Biochemist: The target is a glyoxalase from an unclassified Synechococcus, and the binder is a 64-residue minibinder. The structures and every change in binding we discuss are computed, and none of them has been measured.
Target sequence: MSIGELVTIKLTHPFIKGINHSAMTAPPGQEDQARSFYSGLLKMKEGAIPAHLGNLQGQVKTGLIWFVFNDAMIHIVFDEAHTPIPAGRHLCFQIDNLTALHQLLTTHGHVPFGEEKLSDRKRFFVKDPFDNCLEFLEFQPPRA
Starting binder sequence: MTDEEFDAYMEELVRRQREAGDSPEEIVEVNRQAVALPLAETDDPEDREELERHREELERFFAR

Computed backbone of the complex, before any changes:
């Protein structure tokens, strides 16, 4: 079978259709810090929140931020009961240029840890400004 | 939230999205997905009505 003839098999899930979103928290009043990190450094795309959700202060909604990925969302909930996500419950993000992200985070005062290079990928962890643990990985392209 | 308050919220959001380097097409698409994803996963009639209202407000805003 040539590469052009690969067959894609779809997994069937009779009840679960997929992951709609994941939520993590931050302390109340930290919306600017969340946007600086997730939008500013990580370039995540913020989507509009329905009129009845969140709290409007001037022209900015507080209490909730929605980030949009194709097929899924990430919610940042600003909560007095915020407890950081430990390493065992983290999200993992796929990245196209892990080395550039590592350097960007380091030059902005963040501390990557757990760096590993495996045969088909490399990865590291970092804590966001609220001590939530995040993982970033990049698959290595096939050798040309 | 009044139409004027929603429009002011959206104008500030779009300003930030442009500042981040998003194209006009990406800005519309991100916000379409922000309503479409919740709508695809809910069967609750009240939640669906609220989300359809959100879709209508977004369509009105971007048609301006």
């Amino acid at each position: 079978m040539s590469i052009g003839e690969l067959v894609t098999i779809k997994l069937t899930h009779p009840f679960i259709k997929g992951i709609n979103h994941s939520a993590m928290t931050a302390p109340p009043g930290q919306e600017d810090q969340a946007r600086s990190f997730y939008s500013g450094l990580l370039k995540m795309k913020e989507g509009a929140i329905p009129a009845h959700l969140g709290n409007l202060q001037g022209q900015v909604k507080t209490g909730l931020i929605w980030f949009v990925f194709n097929d899924a969302m990430i919610h940042i909930v600003f909560d007095e009961a915020h407890t950081p996500i430990p390493a065992g419950r983290h999200l993992c993000f796929q990245i196209d240029n892990l080395t550039a992200l590592h350097q960007l985070l380091t030059t902005h005062g963040h501390v990557p840890f757990g760096e590993e290079k495996l045969s088909d990928r490399k990865r590291f962890f970092v804590k966001d400004p609220f001590d939530n643990c995040l993982e970033f990985l990049e698959f290595q392209p096939p050798r040309a | 939230m009044t139409d004027e308050e929603f429009d002011a919220y959206m104008e500030e959001l779009v300003r930030r999205q442009r500042e981040a380097g998003d194209s006009p097409e990406e800005i519309v698409e991100v916000n379409r997905q922000a309503v479409a994803l919740p709508l695809a996963e809910t069967d609750d009639p009240e939640d669906r009505e609220e989300l359809e209202r959100h879709r209508e407000e977004l369509e009105r805003f971007f048609a301006r």

Biochemist: The first step pairs L37V with L51R. The binder's Leu37, on helix 2, packs against the target's Asp71, Ala72 and Met73, and its backbone hydrogen-bonds to the target's Asn20. The binder's Leu51, on helix 3, only grazes the target's Pro50. If the L37V + L51R variant were made, would it lose grip on the target?

Structural biologist: Yes, its grip is predicted to loosen, and by a lot, so the starting design stays the best so far. The model no longer settles on a clear placement, so there are no new contacts to trust. Valine is smaller than leucine and may fill the space less well, while arginine brings a charge to a greasy spot. The pair can't tell us which matters more.

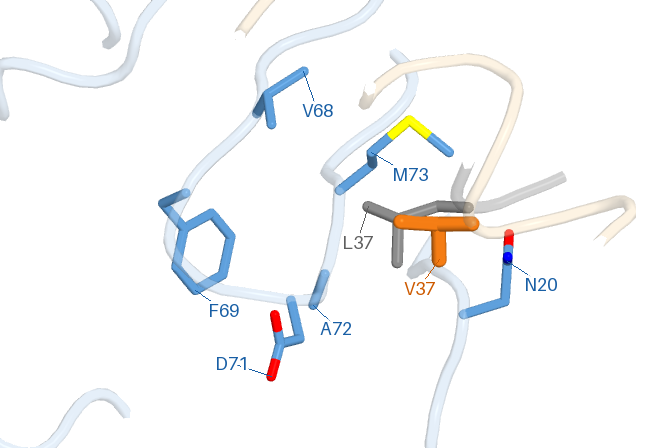
Close-up of L37V, with the old side chain in gray, the new one in orange and the target's Asn20, Val68, Phe69, Asp71, Ala72 and Met73 in blue. Throughout, dashed lines are the polar contacts of just the one model drawn; a bond that most other predictions lack is treated as absent in the text.

Biochemist: Next is V30T + E41Q, both on helix 2. The binder's Val30 sits against the target's Lys45 and Val68, and the binder's Glu41 rests on the target's Asn20. How would binding to the target shift if the binder took on both changes?

Structural biologist: It would likely weaken, so neither change is kept. Thr30 still touches Lys45 and Val68, and Gln41 even gains a hydrogen bond to Asn20. The contact list therefore doesn't show a loss. One possible reason is that threonine puts a polar hydroxyl where valine offered only a greasy surface to Val68.

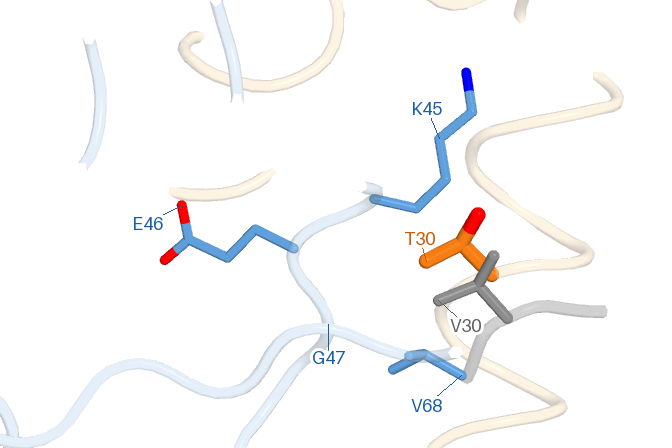
Close-up of V30T beside the target's Lys45, Glu46, Gly47 and Val68.

Biochemist: Then E5D + E26G. The binder's Glu5, on helix 1, packs on the target's Leu56. The binder's Glu26, on helix 2, forms a salt bridge with the target's Lys45. How would you characterise the impact of this pair on the bound state?

Structural biologist: The bound state is predicted to be destabilised, and the starting design stands. No reliable placement comes out of the model, so the new contacts are unknown. Glycine has no side chain to carry the negative charge that pairs with Lys45, which probably hurts, though the shorter Asp5 may contribute too.

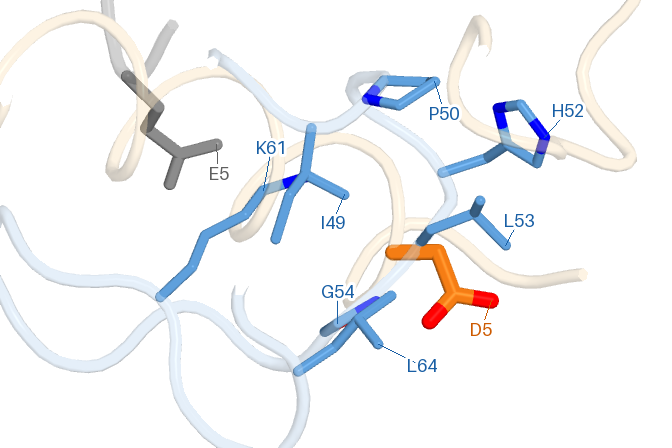
Close-up of E5D, laid onto the earlier design's pose, near the target's Ile49, Pro50, His52, Leu53, Gly54, Lys61 and Leu64.

Biochemist: The following step is Q33R + E41Y. The binder's Gln33, on helix 2, packs on the target's Val68 and hydrogen-bonds to its Asn70. Glu41 is still against the target's Asn20. How does Q33R + E41Y change affinity for the target?

Structural biologist: It probably lowers it, so both residues stay as they were. The predicted pose is too uncertain to read contacts from. Both new side chains are larger than the ones they replace, so crowding is a fair guess, but the step doesn't separate them.

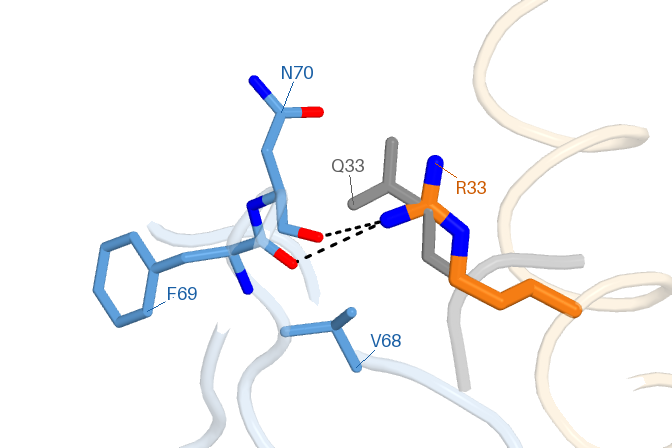
Close-up of Q33R beside the target's Val68, Phe69 and Asn70.

Biochemist: Now S23T + T42S, two small swaps in loops. Neither the binder's Ser23 nor its Thr42 has a lasting contact with the target. Should I expect this pair to boost binding?

Structural biologist: No, expect no real change in the predictions, and the starting design is kept. Thr23 and Ser42 don't reach the target either. Gln33 now hydrogen-bonds to the backbone of the target's Asn70, with no visible benefit. Similar polar side chains away from the interface would be expected to matter little.

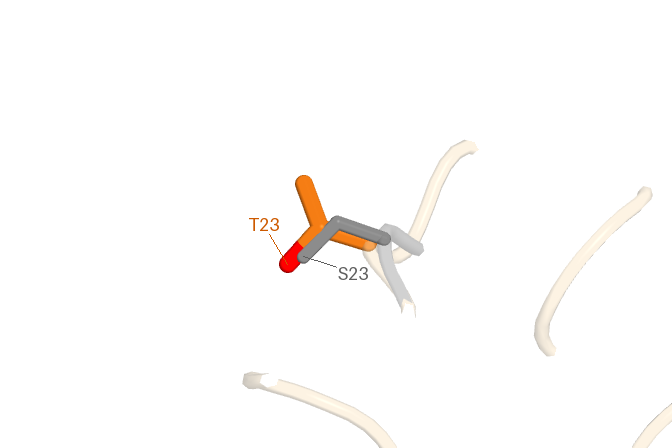
Close-up of S23T, with no target residue close enough to be drawn.

Biochemist: The next step has three changes: P38A + E50Q + H54F. The binder's Pro38, on helix 2, packs on the target's Trp66 and Met73. On helix 3, the binder's Glu50 packs on the target's His52, while His54 packs on Ala48, Ile49 and Pro50 and hydrogen-bonds to the backbone of Ala48. Tell me what the trio does to affinity for the target.

Structural biologist: It raises it, by prediction, and all three changes are carried forward in a new best design. Ala38 keeps Trp66 but gives up Met73, and Gln50 still packs on His52. Phe54 covers the same three residues without the hydrogen bond. A nonpolar ring may suit that greasy patch better than histidine, but the gain belongs to the trio as a whole.

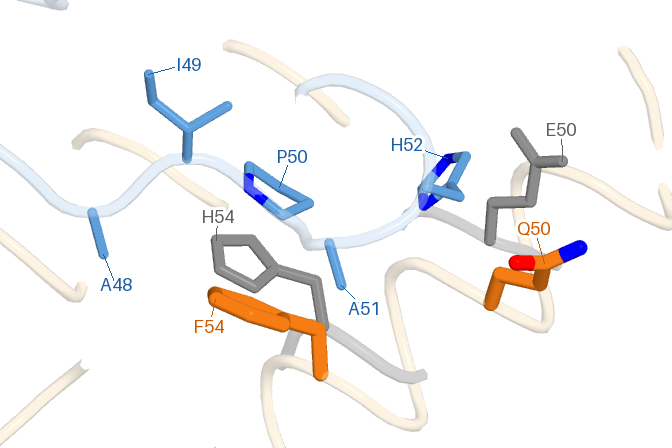
Close-up of H54F and E50Q beside the target's Ala48, Ile49, Pro50, Ala51 and His52.

Biochemist: On that new design comes Q33E + E41A. The binder's Gln33 packs on the target's Val68 and hydrogen-bonds to the backbone of Asn70. The binder's Glu41 packs on the target's Asn20 and hydrogen-bonds to His21. If this variant were made, would it lose grip on the target?

Structural biologist: No, its grip is predicted to tighten, so both changes are kept. That is surprising from the contacts alone. Glu33 still packs on Val68 but loses the hydrogen bond and sits near the target's Asp71, another negative charge. Ala41 has only a faint touch on Asn20. The contacts don't explain the gain.

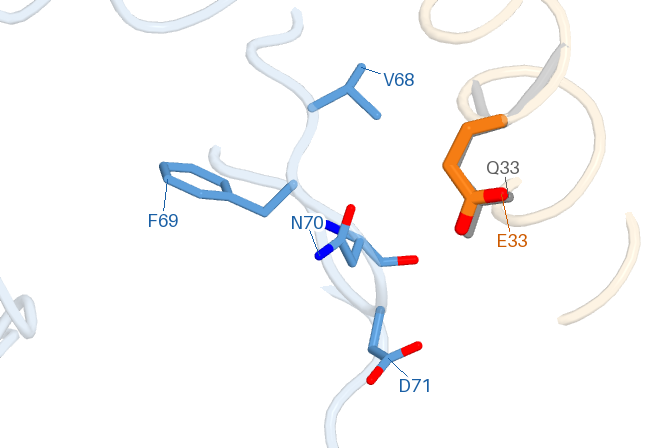
Close-up of Q33E beside the target's Val68, Phe69, Asn70 and Asp71.

Biochemist: Next, V30T + E33Q + E57Q. The binder's Val30 packs on the target's Lys45 and Val68. Its Glu33 packs on Val68 with Asp71 uncomfortably near, and its Glu57, on helix 3, has no steady contact. How would binding to the target shift?

Structural biologist: It would likely weaken, so Val30, Glu33 and Glu57 all remain. Yet Gln33 packs on Val68 and Asn70 and regains the hydrogen bond to Asn70's backbone, Thr30 keeps its old contacts, and Gln57 touches nothing. As before, a polar threonine in a greasy spot is a possible cause, though not a proven one.

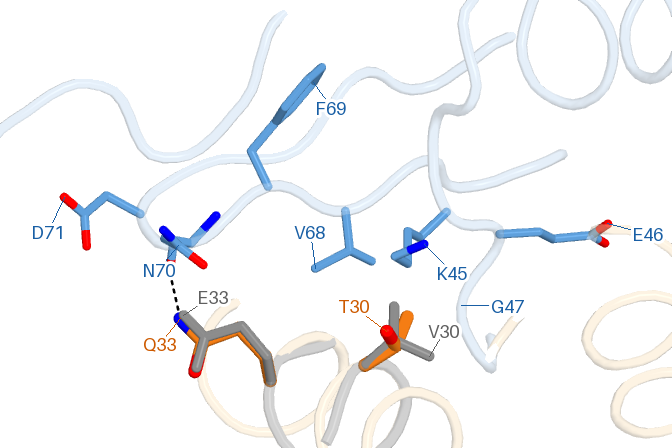
Close-up of V30T and E33Q beside the target's Lys45, Glu46, Gly47, Val68, Phe69, Asn70 and Asp71.

Biochemist: E33Q returns in the next step, now with E52R. Glu33 has the same contacts as before, and the binder's Glu52, on helix 3, has no steady contact with the target. How would you characterise the impact of E33Q + E52R on the bound state?

Structural biologist: The bound state is predicted to be stabilised, and this becomes the best design so far. Gln33 packs on Val68 and again hydrogen-bonds to Asn70's backbone, while Arg52 stays clear of the target. Removing a negative charge near Asp71 may help, but E33Q also appeared in the weaker trio just before, so it can't take the credit alone.

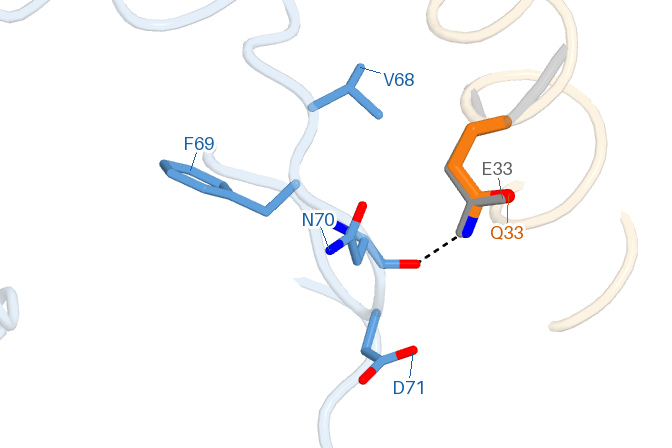
Close-up of E33Q beside the target's Val68, Phe69, Asn70 and Asp71.

Biochemist: Now R16Q + Q17M + Q50N. On helix 1, the binder's Arg16 forms a salt bridge with the target's Glu46, though it also lies against Arg35, a like charge. Its neighbour Gln17 hydrogen-bonds to Glu46's backbone. The binder's Gln50 packs on the target's His52. How does this trio change affinity for the target?

Structural biologist: It probably lowers it sharply, so the trio is dropped. The model gives no dependable pose. Gln16 has no charge to pair with Glu46, and methionine's side chain can't replace glutamine's hydrogen bond, so a weaker hold around Glu46 is a reasonable inference. The part played by Asn50 is unclear.

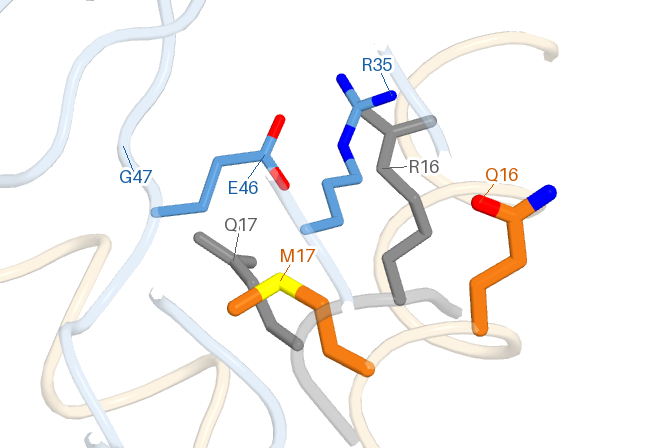
Close-up of R16Q and Q17M, laid onto the earlier design's pose, near the target's Arg35, Glu46 and Gly47.

Biochemist: The next step is A34N + A38Y + F54H. On helix 2, the binder's Ala34 packs on the target's Gly47 and Trp66, and Ala38 packs on Trp66. The binder's Phe54 now covers the target's Ala48, Ile49, Pro50 and Ala51. Should I expect these changes to boost binding?

Structural biologist: No, expect a steep decline in the predictions, with all three residues left alone. The new pose is too unsure to interpret. Asparagine and tyrosine are both bigger than alanine, and histidine is more polar than phenylalanine, so crowding and lost greasy contact are both plausible.

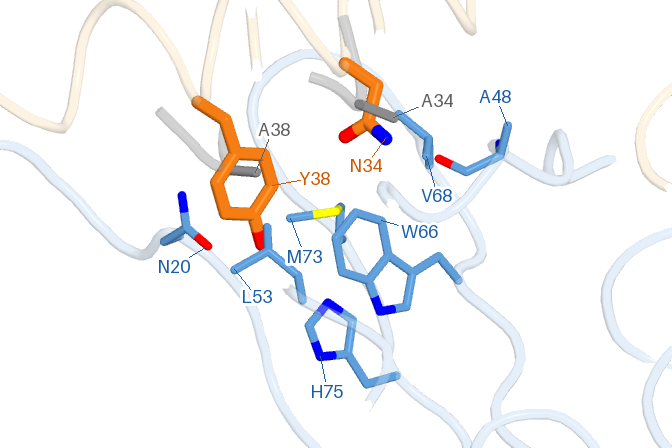
Close-up of A34N and A38Y near the target's Asn20, Ala48, Leu53, Trp66, Val68, Met73 and His75.

Biochemist: Then A20G + L37M. The binder's Ala20, on helix 1, just brushes the target's Ser39 and Lys43. Leu37 still packs on the target's Asp71, Ala72 and Met73, with its backbone bonded to Asn20. Tell me what this pair does to affinity for the target.

Structural biologist: It lowers it greatly, by prediction, so alanine and leucine stay. No trustworthy contacts emerge. Glycine makes a helix more flexible, and methionine is longer and floppier than leucine. Either could be costly.

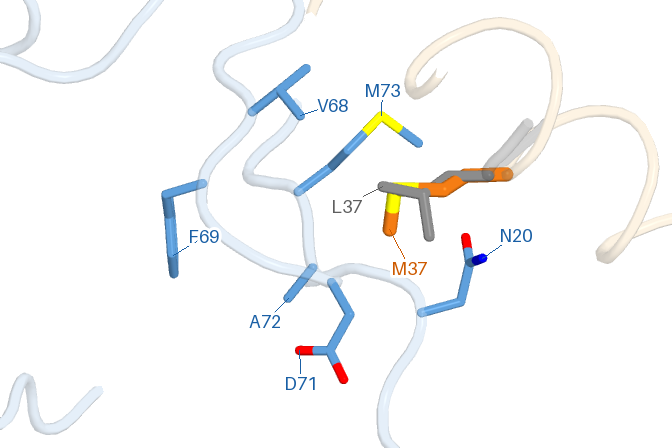
Close-up of L37M near the target's Asn20, Val68, Phe69, Asp71, Ala72 and Met73.

Biochemist: The next trio is R16D + E26Q + L51F. The binder's Arg16 and Glu26 hold salt bridges to the target's Glu46 and Lys45, respectively. Leu51 now packs on the target's Pro50 and His52. If this variant were made, would it lose grip on the target?

Structural biologist: Yes, its grip is predicted to loosen severely, and the best design is unchanged. Its placement can't be read with confidence. Asp16 would set a negative charge near Glu46, and Gln26 gives up the charge that pairs with Lys45, so lost charge pairing is the likeliest reason. Phe51 may add to the trouble.

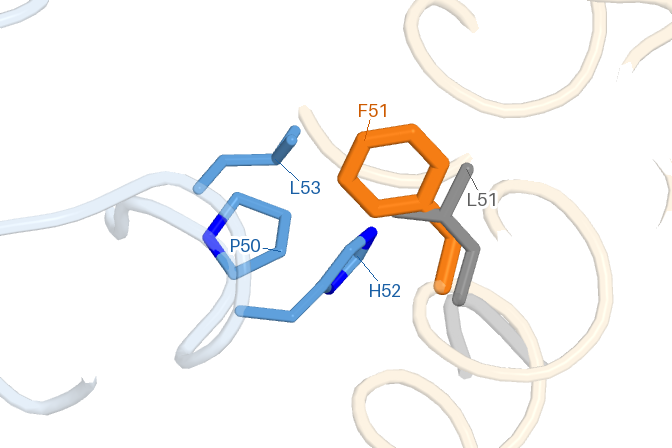
Close-up of L51F, laid onto the earlier design's pose, near the target's Pro50, His52 and Leu53.

Biochemist: Next comes Q17F + L37F. The binder's Gln17 hydrogen-bonds to the backbone of the target's Glu46, and Leu37 has the contacts we have already described. How would binding to the target shift?

Structural biologist: It would likely weaken by a large margin, so neither phenylalanine is adopted. The model offers no firm pose. Phe17 can't make glutamine's side-chain hydrogen bond, and Phe37 is bulkier than leucine, so either change could be to blame.

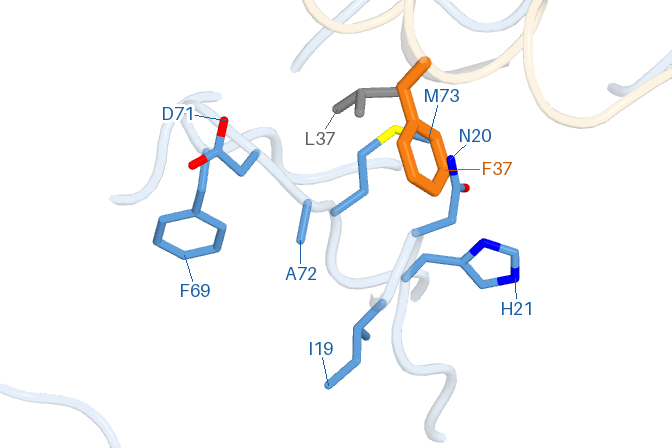
Close-up of L37F, laid onto the earlier design's pose, near the target's Ile19, Asn20, His21, Phe69, Asp71, Ala72 and Met73.

Biochemist: Now D47Y + F54M, both on helix 3. The binder's Asp47 hydrogen-bonds to the target's His52, and Phe54 packs on Ala48, Ile49, Pro50 and Ala51. How would you characterise the impact of this pair on the bound state?

Structural biologist: The bound state is predicted to be strongly destabilised, and both old residues are retained. Here the contacts can be read. Tyr47 has no steady hold on the target, and Met54 keeps Ala48, Ile49 and Pro50 but loses Ala51. Contacts from the binder's Asn31, Gln33 and Ala34 thin out as well. Losing the bond to His52 and the flat aromatic ring may both count.

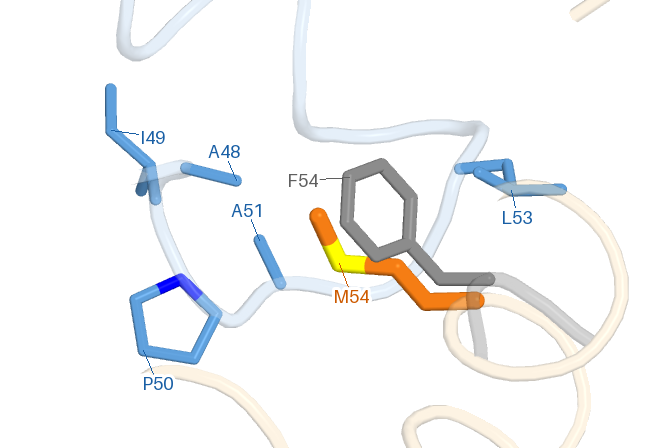
Close-up of F54M beside the target's Ala48, Ile49, Pro50, Ala51 and Leu53.

Biochemist: The next step keeps F54M but pairs it with D47N. The old contacts are the same: Asp47 to the target's His52, and Phe54 over Ala48 to Ala51. How does D47N + F54M change affinity for the target?

Structural biologist: It probably lowers it, again by a large amount, so Asp47 and Phe54 stay. This time the pose is unclear. Asparagine is close to aspartate in size but lacks its charge, and methionine lacks the aromatic ring. Since F54M is in both pairs, neither position can be judged alone.

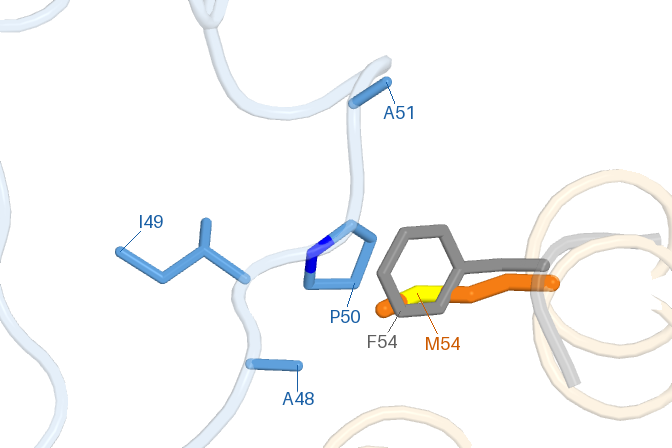
Close-up of F54M near the target's Ala48, Ile49, Pro50 and Ala51.

Biochemist: That was the last step. Which design comes out on top?

Structural biologist: The one reached with E33Q + E52R. Against the start it carries P38A, E41A, E50Q, E52R and H54F, with glutamine back at position 33, and its predicted binding is far stronger.
Final binder sequence: MTDEEFDAYMEELVRRQREAGDSPEEIVEVNRQAVALALAATDDPEDREQLRRFREELERFFAR

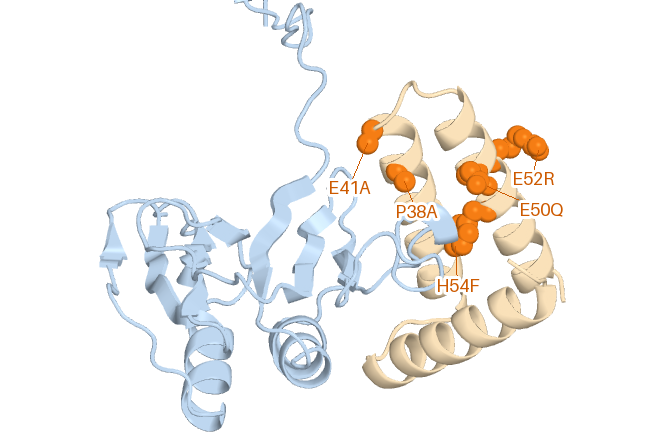
The whole final complex, with the target in pale blue, the binder in pale orange and the side chains that differ from the start as orange spheres.

Biochemist: So what does this target want from a binder?

Structural biologist: The predictions favor three things. First, a snug greasy surface. Keep leucine at 37, since valine, methionine and phenylalanine all appear in much weaker variants. Keep valine at 30 and leucine at 51, and a phenylalanine at 54 to cover the target's Ala48 to Ala51. Small alanines suit 34 and 38, near the target's Trp66.

Second, matched charges and hydrogen bonds. Arg16 pairs with the target's Glu46, Glu26 with its Lys45, Gln17 bonds to Glu46's backbone, and Asp47 bonds to His52.

Biochemist: And the third?

Structural biologist: Restraint at the edges. Alanine at 41 came with a gain, while glutamine and tyrosine there came with losses. Position 33 accepts glutamine or glutamate, but arginine fared poorly in its one pairing. Loop positions 23 and 42 seem to matter little.

Biochemist: What should a designer avoid?

Structural biologist: Bulky or polar side chains in the tight greasy spots, and swaps that erase a charge pair or a side-chain hydrogen bond. Hold all this with some doubt, because every step changed at least two residues, so no single change was ever tested alone.